Designing a minibinder against a bacterial DUF4286 family protein

The most distinctive residue of the site was a tryptophan, borne on one of the target's helices and offering a broad aromatic surface to an approaching side chain. The target was a bacterial protein of the DUF4286 family, and the binder was a helical miniprotein of 93 residues. Every structure and binding effect described here was predicted by computation, and none was measured.

Target sequence: MPFIARFSFDVPFGKKPAALALCKSWHRLEATLGWPEARVLEGSIGAPESRLEFEYQVESLSDLESMWNKLDDPRVAAFMEEEGNDLAPFVVPASNRWQIFRIRS

Starting binder sequence: MFLISLFRQARDEPEYYSPEMKQFLLRVARRNLRKFERMFRRLPIRARYIDENGDDFSEEEREELQRRLRRNYRYYREAEELVKQVLRKLEEQ

Modelled complex:
């Protein structure tokens, strides 16, 4: 039974273009790790324009575990050590979260 | 941290999860606990390396590396404690 795993956060004022560019680089790394392609959503009405959401479809909770475990790959640590690749400056503190939804239809 | 929000929610509202979801969260928490314990054990080794190889670093580089190690120590200690709390709360159910 498939799930949507959603990662979301708010971006500080004025930083959204740079945040999106960095997220594009993260998604290229994710593809090399075998992660599914994220559907990218921006807030518009009812969700603030500062909000970014990234939805990954997985076929099971075991697949979700495997997906997350692939962040242990040394390539991730190497990527994060490069200047400018840390997401923290682009995330409003405490706004980041994962939400997992079972797909019913 | 990457999964901190999930662990906080599981610690604070454990009764809202089905048995299937609790087992998933327990597996993820146990793996992360082992990861944090391993990382915590490595910090003294890295600190000793910096001390013993001080000639390979400028004073500024050494200070930055030590600052990062102190930050990482605090971080992994806090993350380890959160995950232990999650395990206690979910296993009580």
């Amino acid at each position: 039974m498939p799930f949507i795993a959603r990662f979301s956060f708010d971006v500080p004022f004025g930083k959204k273009p740079a945040a999106l560019a960095l997220c594009k680089s993260w998604h290229r790394l994710e593809a090399t790790l075998g992660w599914p392609e994220a559907r990218v959503l921006e807030g518009s009405i009812g969700a603030p324009e500062s909000r970014l959401e990234f939805e990954y479809q997985v076929e099971s909770l075991s697949d979700l575990e495997s997906m997350w475990n692939k962040l242990d790959d040394p390539r991730v640590a190497a990527f994060m050590e490069e200047e400018g690749n840390d997401l923290a400056p682009f995330v409003v503190p405490a706004s980041n979260r994962w939400q997992i939804f079972r797909i019913r239809s | 941290m990457f999964l901190i929000s999930l662990f906080r929610q599981a610690r604070d509202e454990p009764e809202y999860y089905s048995p299937e979801m609790k087992q998933f969260l327990l597996r993820v928490a146990r793996r992360n606990l082992r990861k944090f314990e391993r990382m915590f054990r490595r910090l003294p080794i890295r600190a000793r390396y910096i001390d013993e190889n001080g000639d390979d670093f400028s004073e500024e580089e050494r200070e930055e590396l030590q600052r990062r190690l102190r930050r990482n120590y605090r971080y992994y200690r806090e993350a380890e404690e959160l995950v232990k709390q999650v395990l206690r709360k979910l296993e009580e159910q």

In the starting model, that tryptophan, Trp68, was surrounded by the binder's Phe2, Leu3, Leu6 and Phe24. The binder's N-terminal segment also ran alongside a target strand carrying Arg97 and Trp98, while basic residues on its second helix paired with the target's Glu65 and Asp72. Each candidate carried one substitution and was compared with the working design, the best sequence found up to that point.

The first candidate, Leu6→Lys, was predicted to bind the target far worse. Leu6, in the binder's first helix, had rested against the target's Trp68, and with lysine there the binder had no reliable placement on the target. A charged group is costly to bury, which may have made lysine a poor occupant of this hydrophobic site. The starting sequence remained the working design.

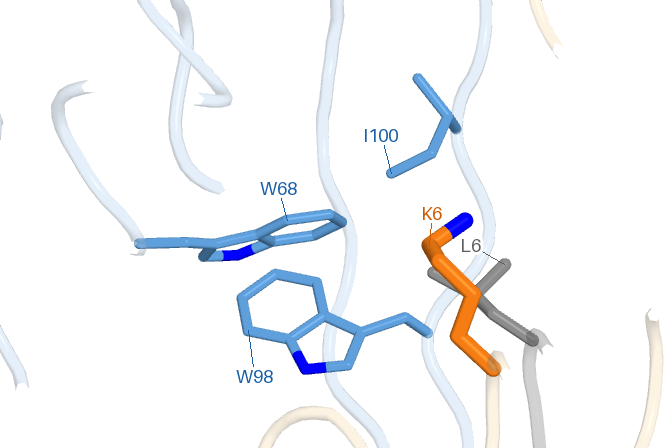
Leu6→Lys is shown beside the target's Trp68, Trp98 and Ile100, with the old side chain in gray, the new one in orange and target residues in blue. The close-ups each come from a single predicted structure, whose polar contacts are dashed; some don't hold up in repeat predictions, and the text doesn't count them.

With Phe2→Asp, predicted binding improved. In the binder's N-terminal loop, Phe2 had packed against the target's Trp35, Trp68, Leu71 and Trp98 and made a backbone hydrogen bond to Trp98, whereas aspartate only grazed Asn96 and Trp98. The neighboring Met1, however, now lay against the target's Phe7, Trp35 and Trp98. Removing the ring apparently let methionine take over the hydrophobic role, so the benefit may have been indirect. This candidate became the working design.

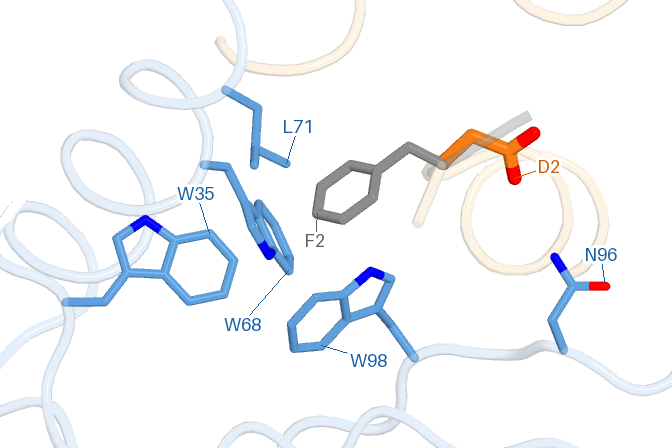
Phe2→Asp is shown with the target's Trp35, Trp68, Leu71, Asn96 and Trp98.

Predicted affinity went down for Asn72→Phe. At this position in the binder's third helix, neither side chain made a persistent contact with the target. The changes lay far along the chain: the binder's Met1 exchanged the target's Phe7 for Leu71, and Ser5 lost a hydrogen bond to the target's Asn96 backbone, although Asp2 and Leu6 gained contacts. These shifts offered no clear explanation, and Asn72 was kept.

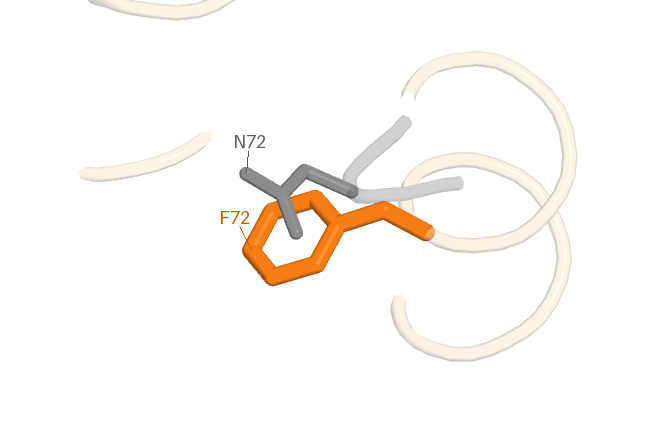
Asn72→Phe is shown on the binder, with no target residue near enough to be drawn.

For Leu3→Tyr, the modelled interface bound far worse. Leucine in this N-terminal loop position had lain against the target's Trp68 and Trp98, and tyrosine still reached both. A few contacts appeared elsewhere, while the binder's Ser5 lost its hydrogen bond to the target's Asn96. The large ring may have fitted awkwardly, but the contacts alone did not account for so large a decline. The candidate was set aside.

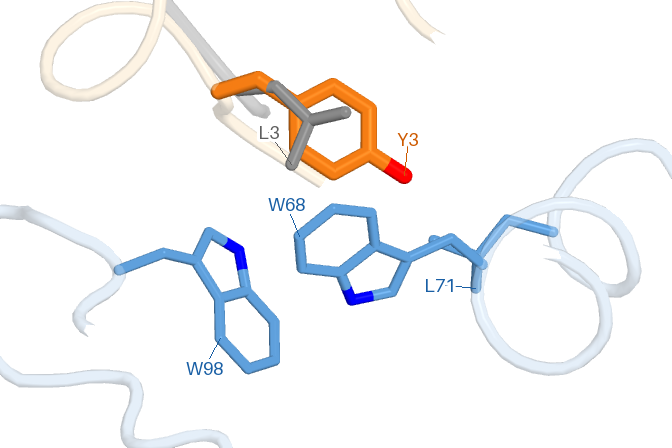
Leu3→Tyr is shown with the target's Trp68, Leu71 and Trp98.

Expected affinity was severely compromised by Leu6→His. As with lysine, the binder's leucine contact with the target's Trp68 gave way to a model with no dependable binding geometry. Histidine is aromatic but also polar, and its ring was probably a poor replacement for an aliphatic side chain here. Leu6 stayed.

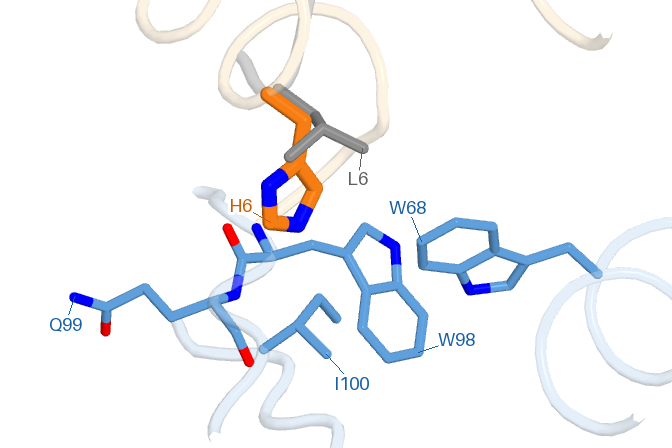
Leu6→His, with the variant laid onto the earlier design's pose, is shown beside the target's Trp68, Trp98, Gln99 and Ile100.

The Arg27→Lys candidate was predicted to bind about as well as the working design. Arg27, on the binder's second helix, had formed a salt bridge with the target's Glu65. Lysine preserved the bridge and also lay against the glutamate, suggesting that either long, positive side chain could serve. With no clear gain, arginine was retained.

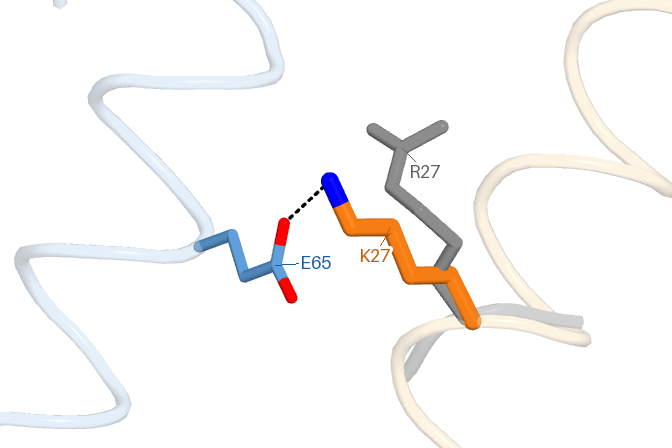
Arg27→Lys is shown opposite the target's Glu65.

With Leu3→Ile, predicted binding suffered. Isoleucine kept the contact with the target's Trp68 but no longer reached Trp98. Nearby contacts were rearranged: the binder's Ser5 lost its hydrogen bond to the target's Asn96, and Gln9 gained one to the Trp98 backbone. Isoleucine is as hydrophobic as leucine but branches closer to the main chain, so shape was the likelier difficulty. The substitution was not adopted.

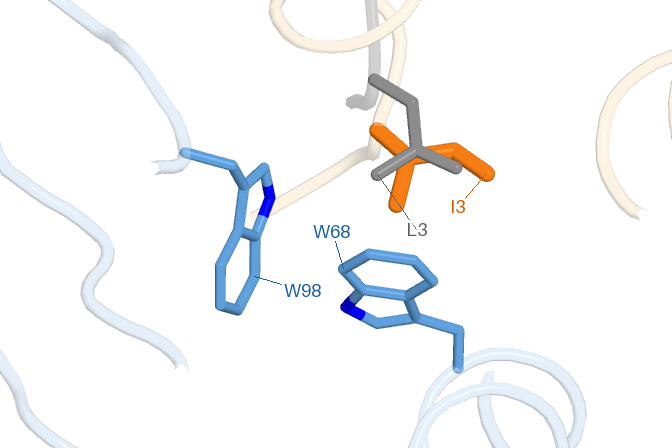
Leu3→Ile is shown with the target's Trp68 and Trp98.

Predicted affinity stayed about the same for Met21→Leu. From the binder's second helix, methionine had touched the target's Phe3 and Leu61, and leucine touched only Leu61. The contact with Phe3 therefore seemed to contribute little. The working design kept Met21.

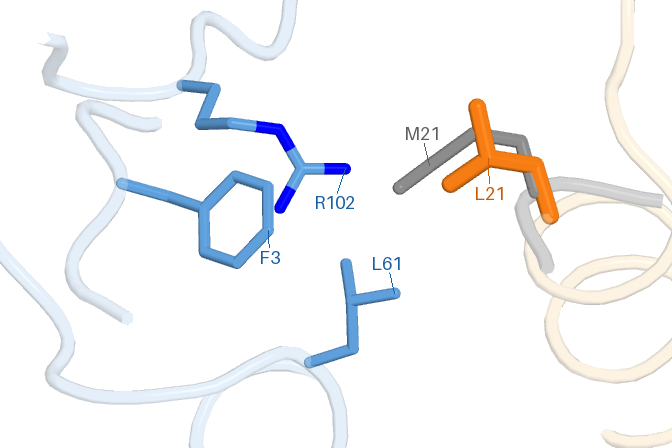
Met21→Leu is shown with the target's Phe3, Leu61 and Arg102.

For Phe24→Gly, binding at the interface was computed to be far worse. This ring on the binder's second helix had covered the target's Leu61, Leu64, Glu65 and Trp68. Glycine scarcely met Glu65, and the binder shifted position, rearranging its N-terminal contacts. The substitution presumably left a hydrophobic patch uncovered and may also have weakened the helix, since glycine favors a flexible backbone. It was discarded.

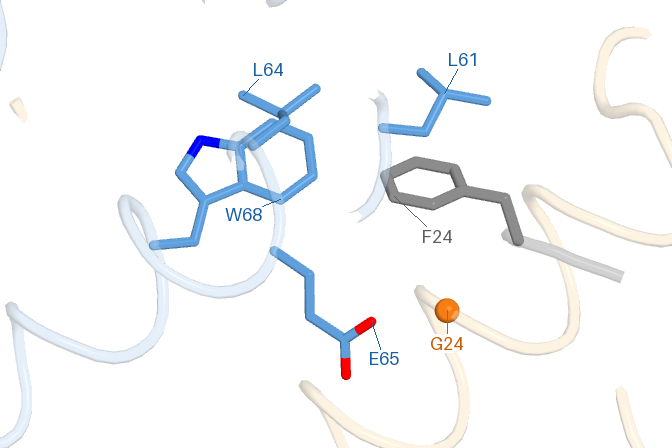
Phe24→Gly is shown with the target's Leu61, Leu64, Glu65 and Trp68.

Expected affinity was reduced by Lys35→Ala. Farther along the binder's second helix, lysine had made a salt bridge with the target's Asp72, whereas alanine had no lasting contact. A new hydrogen bond from the binder's Asp2 to the target's Asn96 apparently did not compensate for the lost charge pair. Lys35 was retained.

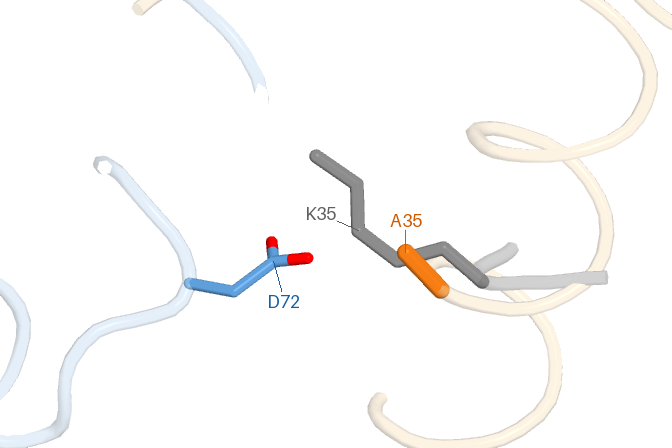
Lys35→Ala is shown opposite the target's Asp72.

The Leu3→Gln candidate was predicted to bind the target worse. Glutamine stayed against the target's Trp68 but lost Trp98, and the binder's Ser5 again gave up its hydrogen bond to Asn96. A polar amide was probably less suited than leucine to the company of aromatic rings. The working design was unchanged.

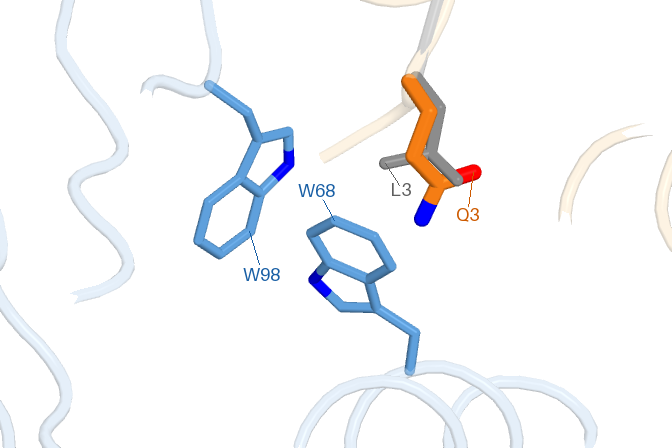
Leu3→Gln is shown with the target's Trp68 and Trp98.

With Leu6→Pro, predicted binding suffered greatly. Where the binder's leucine had packed on the target's Trp68, proline yielded no trustworthy model of the complex. Proline lacks a backbone amide hydrogen and may have distorted the first helix. Its shared outcome with lysine and histidine, however, suggested a common cause in the loss of leucine's fit against the tryptophan. Leu6 again stayed.

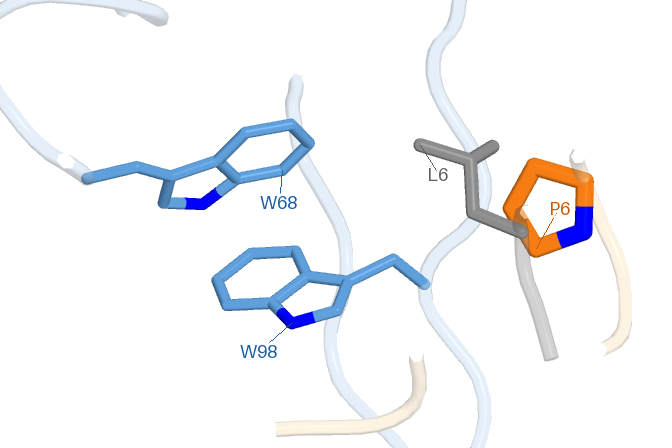
Leu6→Pro is shown with the target's Trp68 and Trp98.

Predicted affinity was essentially unchanged for Leu3→Met. Methionine packed on the target's Trp68 without reaching Trp98, and the binder's other contacts held. Loss of the Trp98 contact alone therefore could not explain the isoleucine and glutamine results. The position seemed to suit a hydrophobic side chain of moderate size with no branch next to the backbone. Leucine remained in the working design.

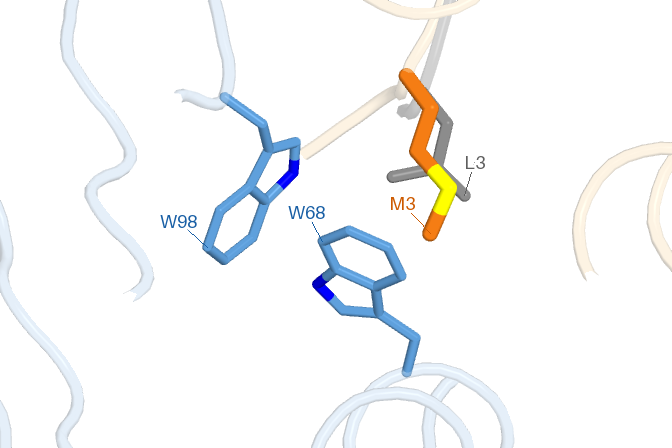
Leu3→Met is shown with the target's Trp68 and Trp98.

For Phe24→Asn, the modelled interface bound far worse. In place of the ring's broad contact with the target helix, asparagine only brushed Leu61, Ser62 and Glu65, and the binder's N-terminal contacts rearranged as they had with glycine. The short, polar side chain probably could not cover this largely hydrophobic surface. It was not carried forward.

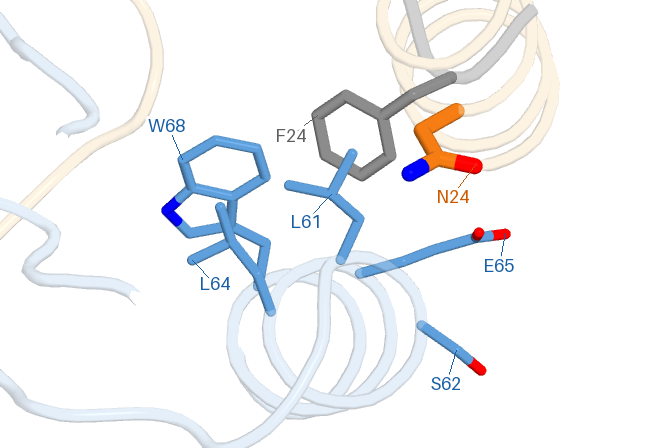
Phe24→Asn is shown with the target's Leu61, Ser62, Leu64, Glu65 and Trp68.

Expected affinity was improved by Phe24→Met. Methionine kept the packing on the target's Leu61 and Glu65, though not on Leu64 or Trp68, and the binder settled into a different position. Its Met1 left the target's Trp35 and Trp98 for Cys23 and Phe54, Asp2 gained a backbone hydrogen bond to Trp98, and Ser5 lost its bond to Asn96.

Much of that rearrangement had also occurred with glycine and asparagine, so it could not explain the gain by itself. Methionine plausibly allowed the movement while still supplying hydrophobic cover at position 24. This candidate, carrying Asp2 and Met24, became the working design.

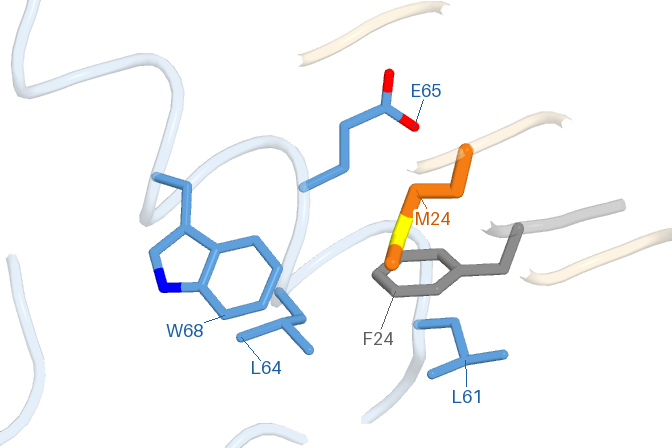
Phe24→Met is shown with the target's Leu61, Leu64, Glu65 and Trp68.

The Arg27→Met candidate was predicted to bind the target worse. The binder's arginine had both packed against the target's Glu65 and formed a salt bridge with it, while methionine made only glancing contact. Since lysine had been tolerated earlier, positive charge appeared to matter more than length alone. Arg27 was kept.

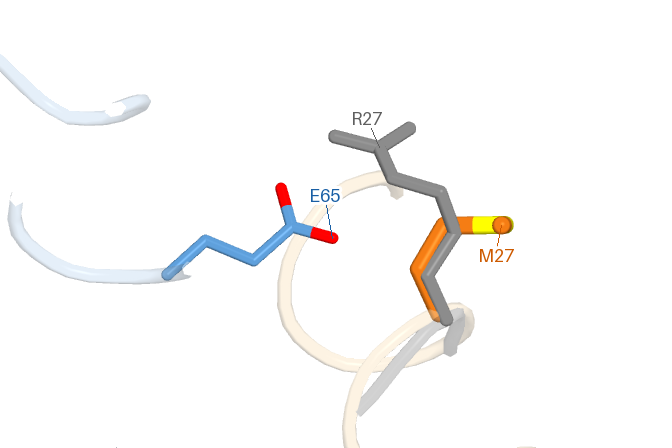
Arg27→Met is shown opposite the target's Glu65.

With Arg71→Trp, predicted binding improved. By this stage the binder's third helix reached the target, and Arg71 had hydrogen-bonded to the backbone of the target's Met80, Glu81 and Glu82 while lying against Glu81 and Asp86. Tryptophan gave up those backbone bonds, packed on Met80, Glu81 and Asp86, and made a hydrogen bond to Asp86. Its indole ring offers both a broad surface and a hydrogen-bond donor, which probably suited this mixed patch. The binder's Arg67 also met the target's Glu83, and its Arg68 formed a salt bridge with Glu81. Trp71 joined Asp2 and Met24 in the working design.

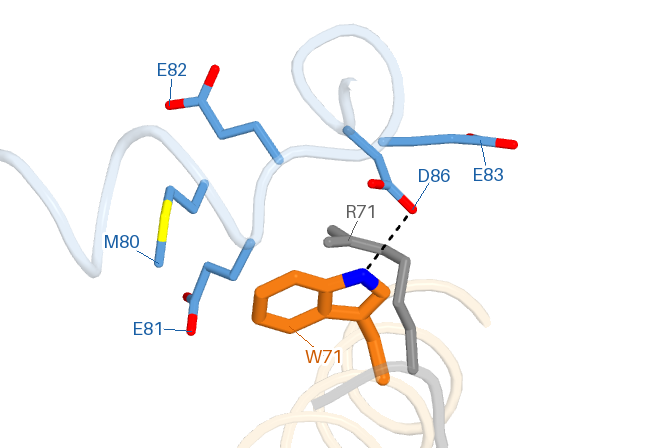
Arg71→Trp is shown with the target's Met80, Glu81, Glu82, Glu83 and Asp86.

Predicted affinity fell steeply for Asn32→Trp. Asparagine, on the binder's second helix, had only skimmed the target's Asp72, whereas tryptophan packed on Leu71 and Asp72 and hydrogen-bonded to Asn69. Elsewhere, the binder's Met1 lost a backbone hydrogen bond to the target's Glu30, Leu3 lost Trp98, and Arg68 lost its salt bridge with Glu81. The bulky ring may have made its local contacts at the expense of the overall fit. Asn32 was retained.

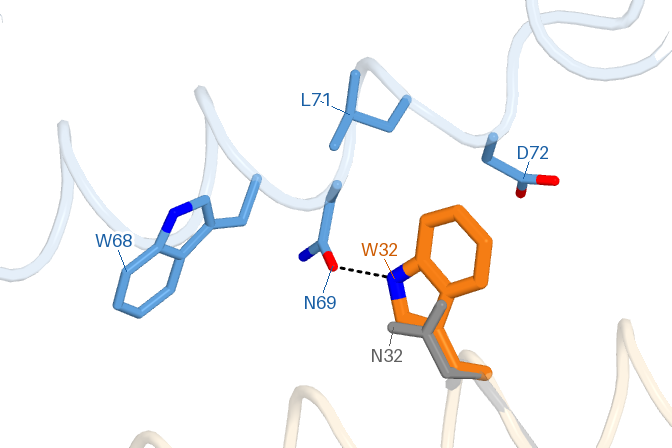
Asn32→Trp is shown with the target's Trp68, Asn69, Leu71 and Asp72.

For Gln9→Asp, binding at the interface was computed to be far worse. Glutamine, in the binder's first helix, had lain along the target's Arg97 and hydrogen-bonded to the backbone of Trp98. Aspartate traded these contacts for a salt bridge with Arg97, and the binder's Met1 moved from the target's Cys23, Glu30 and Phe54 back to Trp35 and Trp98. The shorter side chain, which cannot donate a hydrogen bond when charged, apparently failed to hold this segment in place. Gln9 stayed.

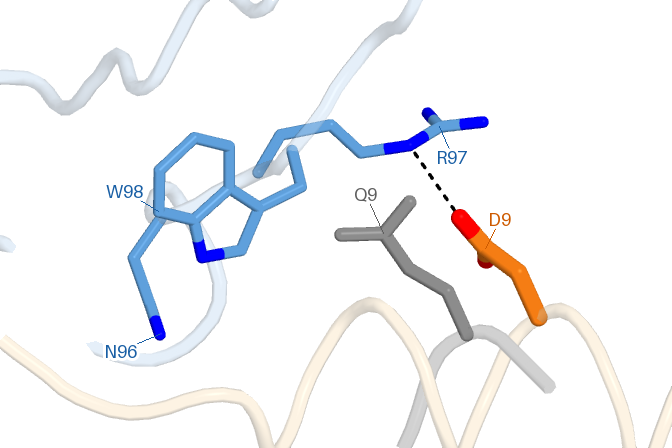
Gln9→Asp is shown with the target's Asn96, Arg97 and Trp98.

The best design overall combined Phe2→Asp, Phe24→Met and Arg71→Trp. It was predicted to bind far better than the starting sequence, and its interface was modelled with confidence.

Final binder sequence: MDLISLFRQARDEPEYYSPEMKQMLLRVARRNLRKFERMFRRLPIRARYIDENGDDFSEEEREELQRRLRWNYRYYREAEELVKQVLRKLEEQ

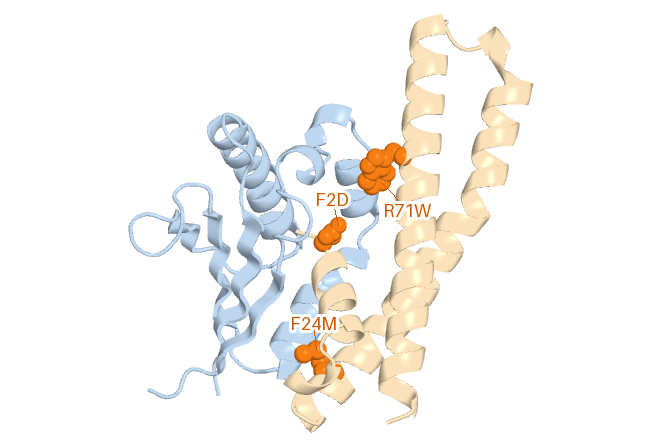
The final complex is shown with the target in pale blue, the binder in pale orange and the side chains that differ from the start as orange spheres.

For this target, the predictions favored well-fitted aliphatic side chains around Trp68 and Trp98. Binder position 6 called for leucine, position 3 for leucine or methionine, and position 24 for a sizeable hydrophobic residue, with methionine preferred to phenylalanine. Aspartate was favored over phenylalanine at position 2, and in the final model Met1 lay among the target's Phe7, Cys23 and Phe54. Around this core, the predictions favored glutamine at position 9 against the target strand, a positive charge at 27 for the target's Glu65, lysine at 35 for its Asp72, and tryptophan at 71 for its Met80, Glu81 and Asp86.

The changes to avoid, by the same predictions, were polar residues or proline at binder position 6, tyrosine, isoleucine or glutamine at 3, glycine or asparagine at 24, and removal of the charge at 27 or 35. Tryptophan at 32, phenylalanine at 72 and aspartate at 9 were also disfavored. An added ring or salt bridge was not enough to raise predicted affinity, and the results suggested judging each new contact by what happened to the rest of the interface.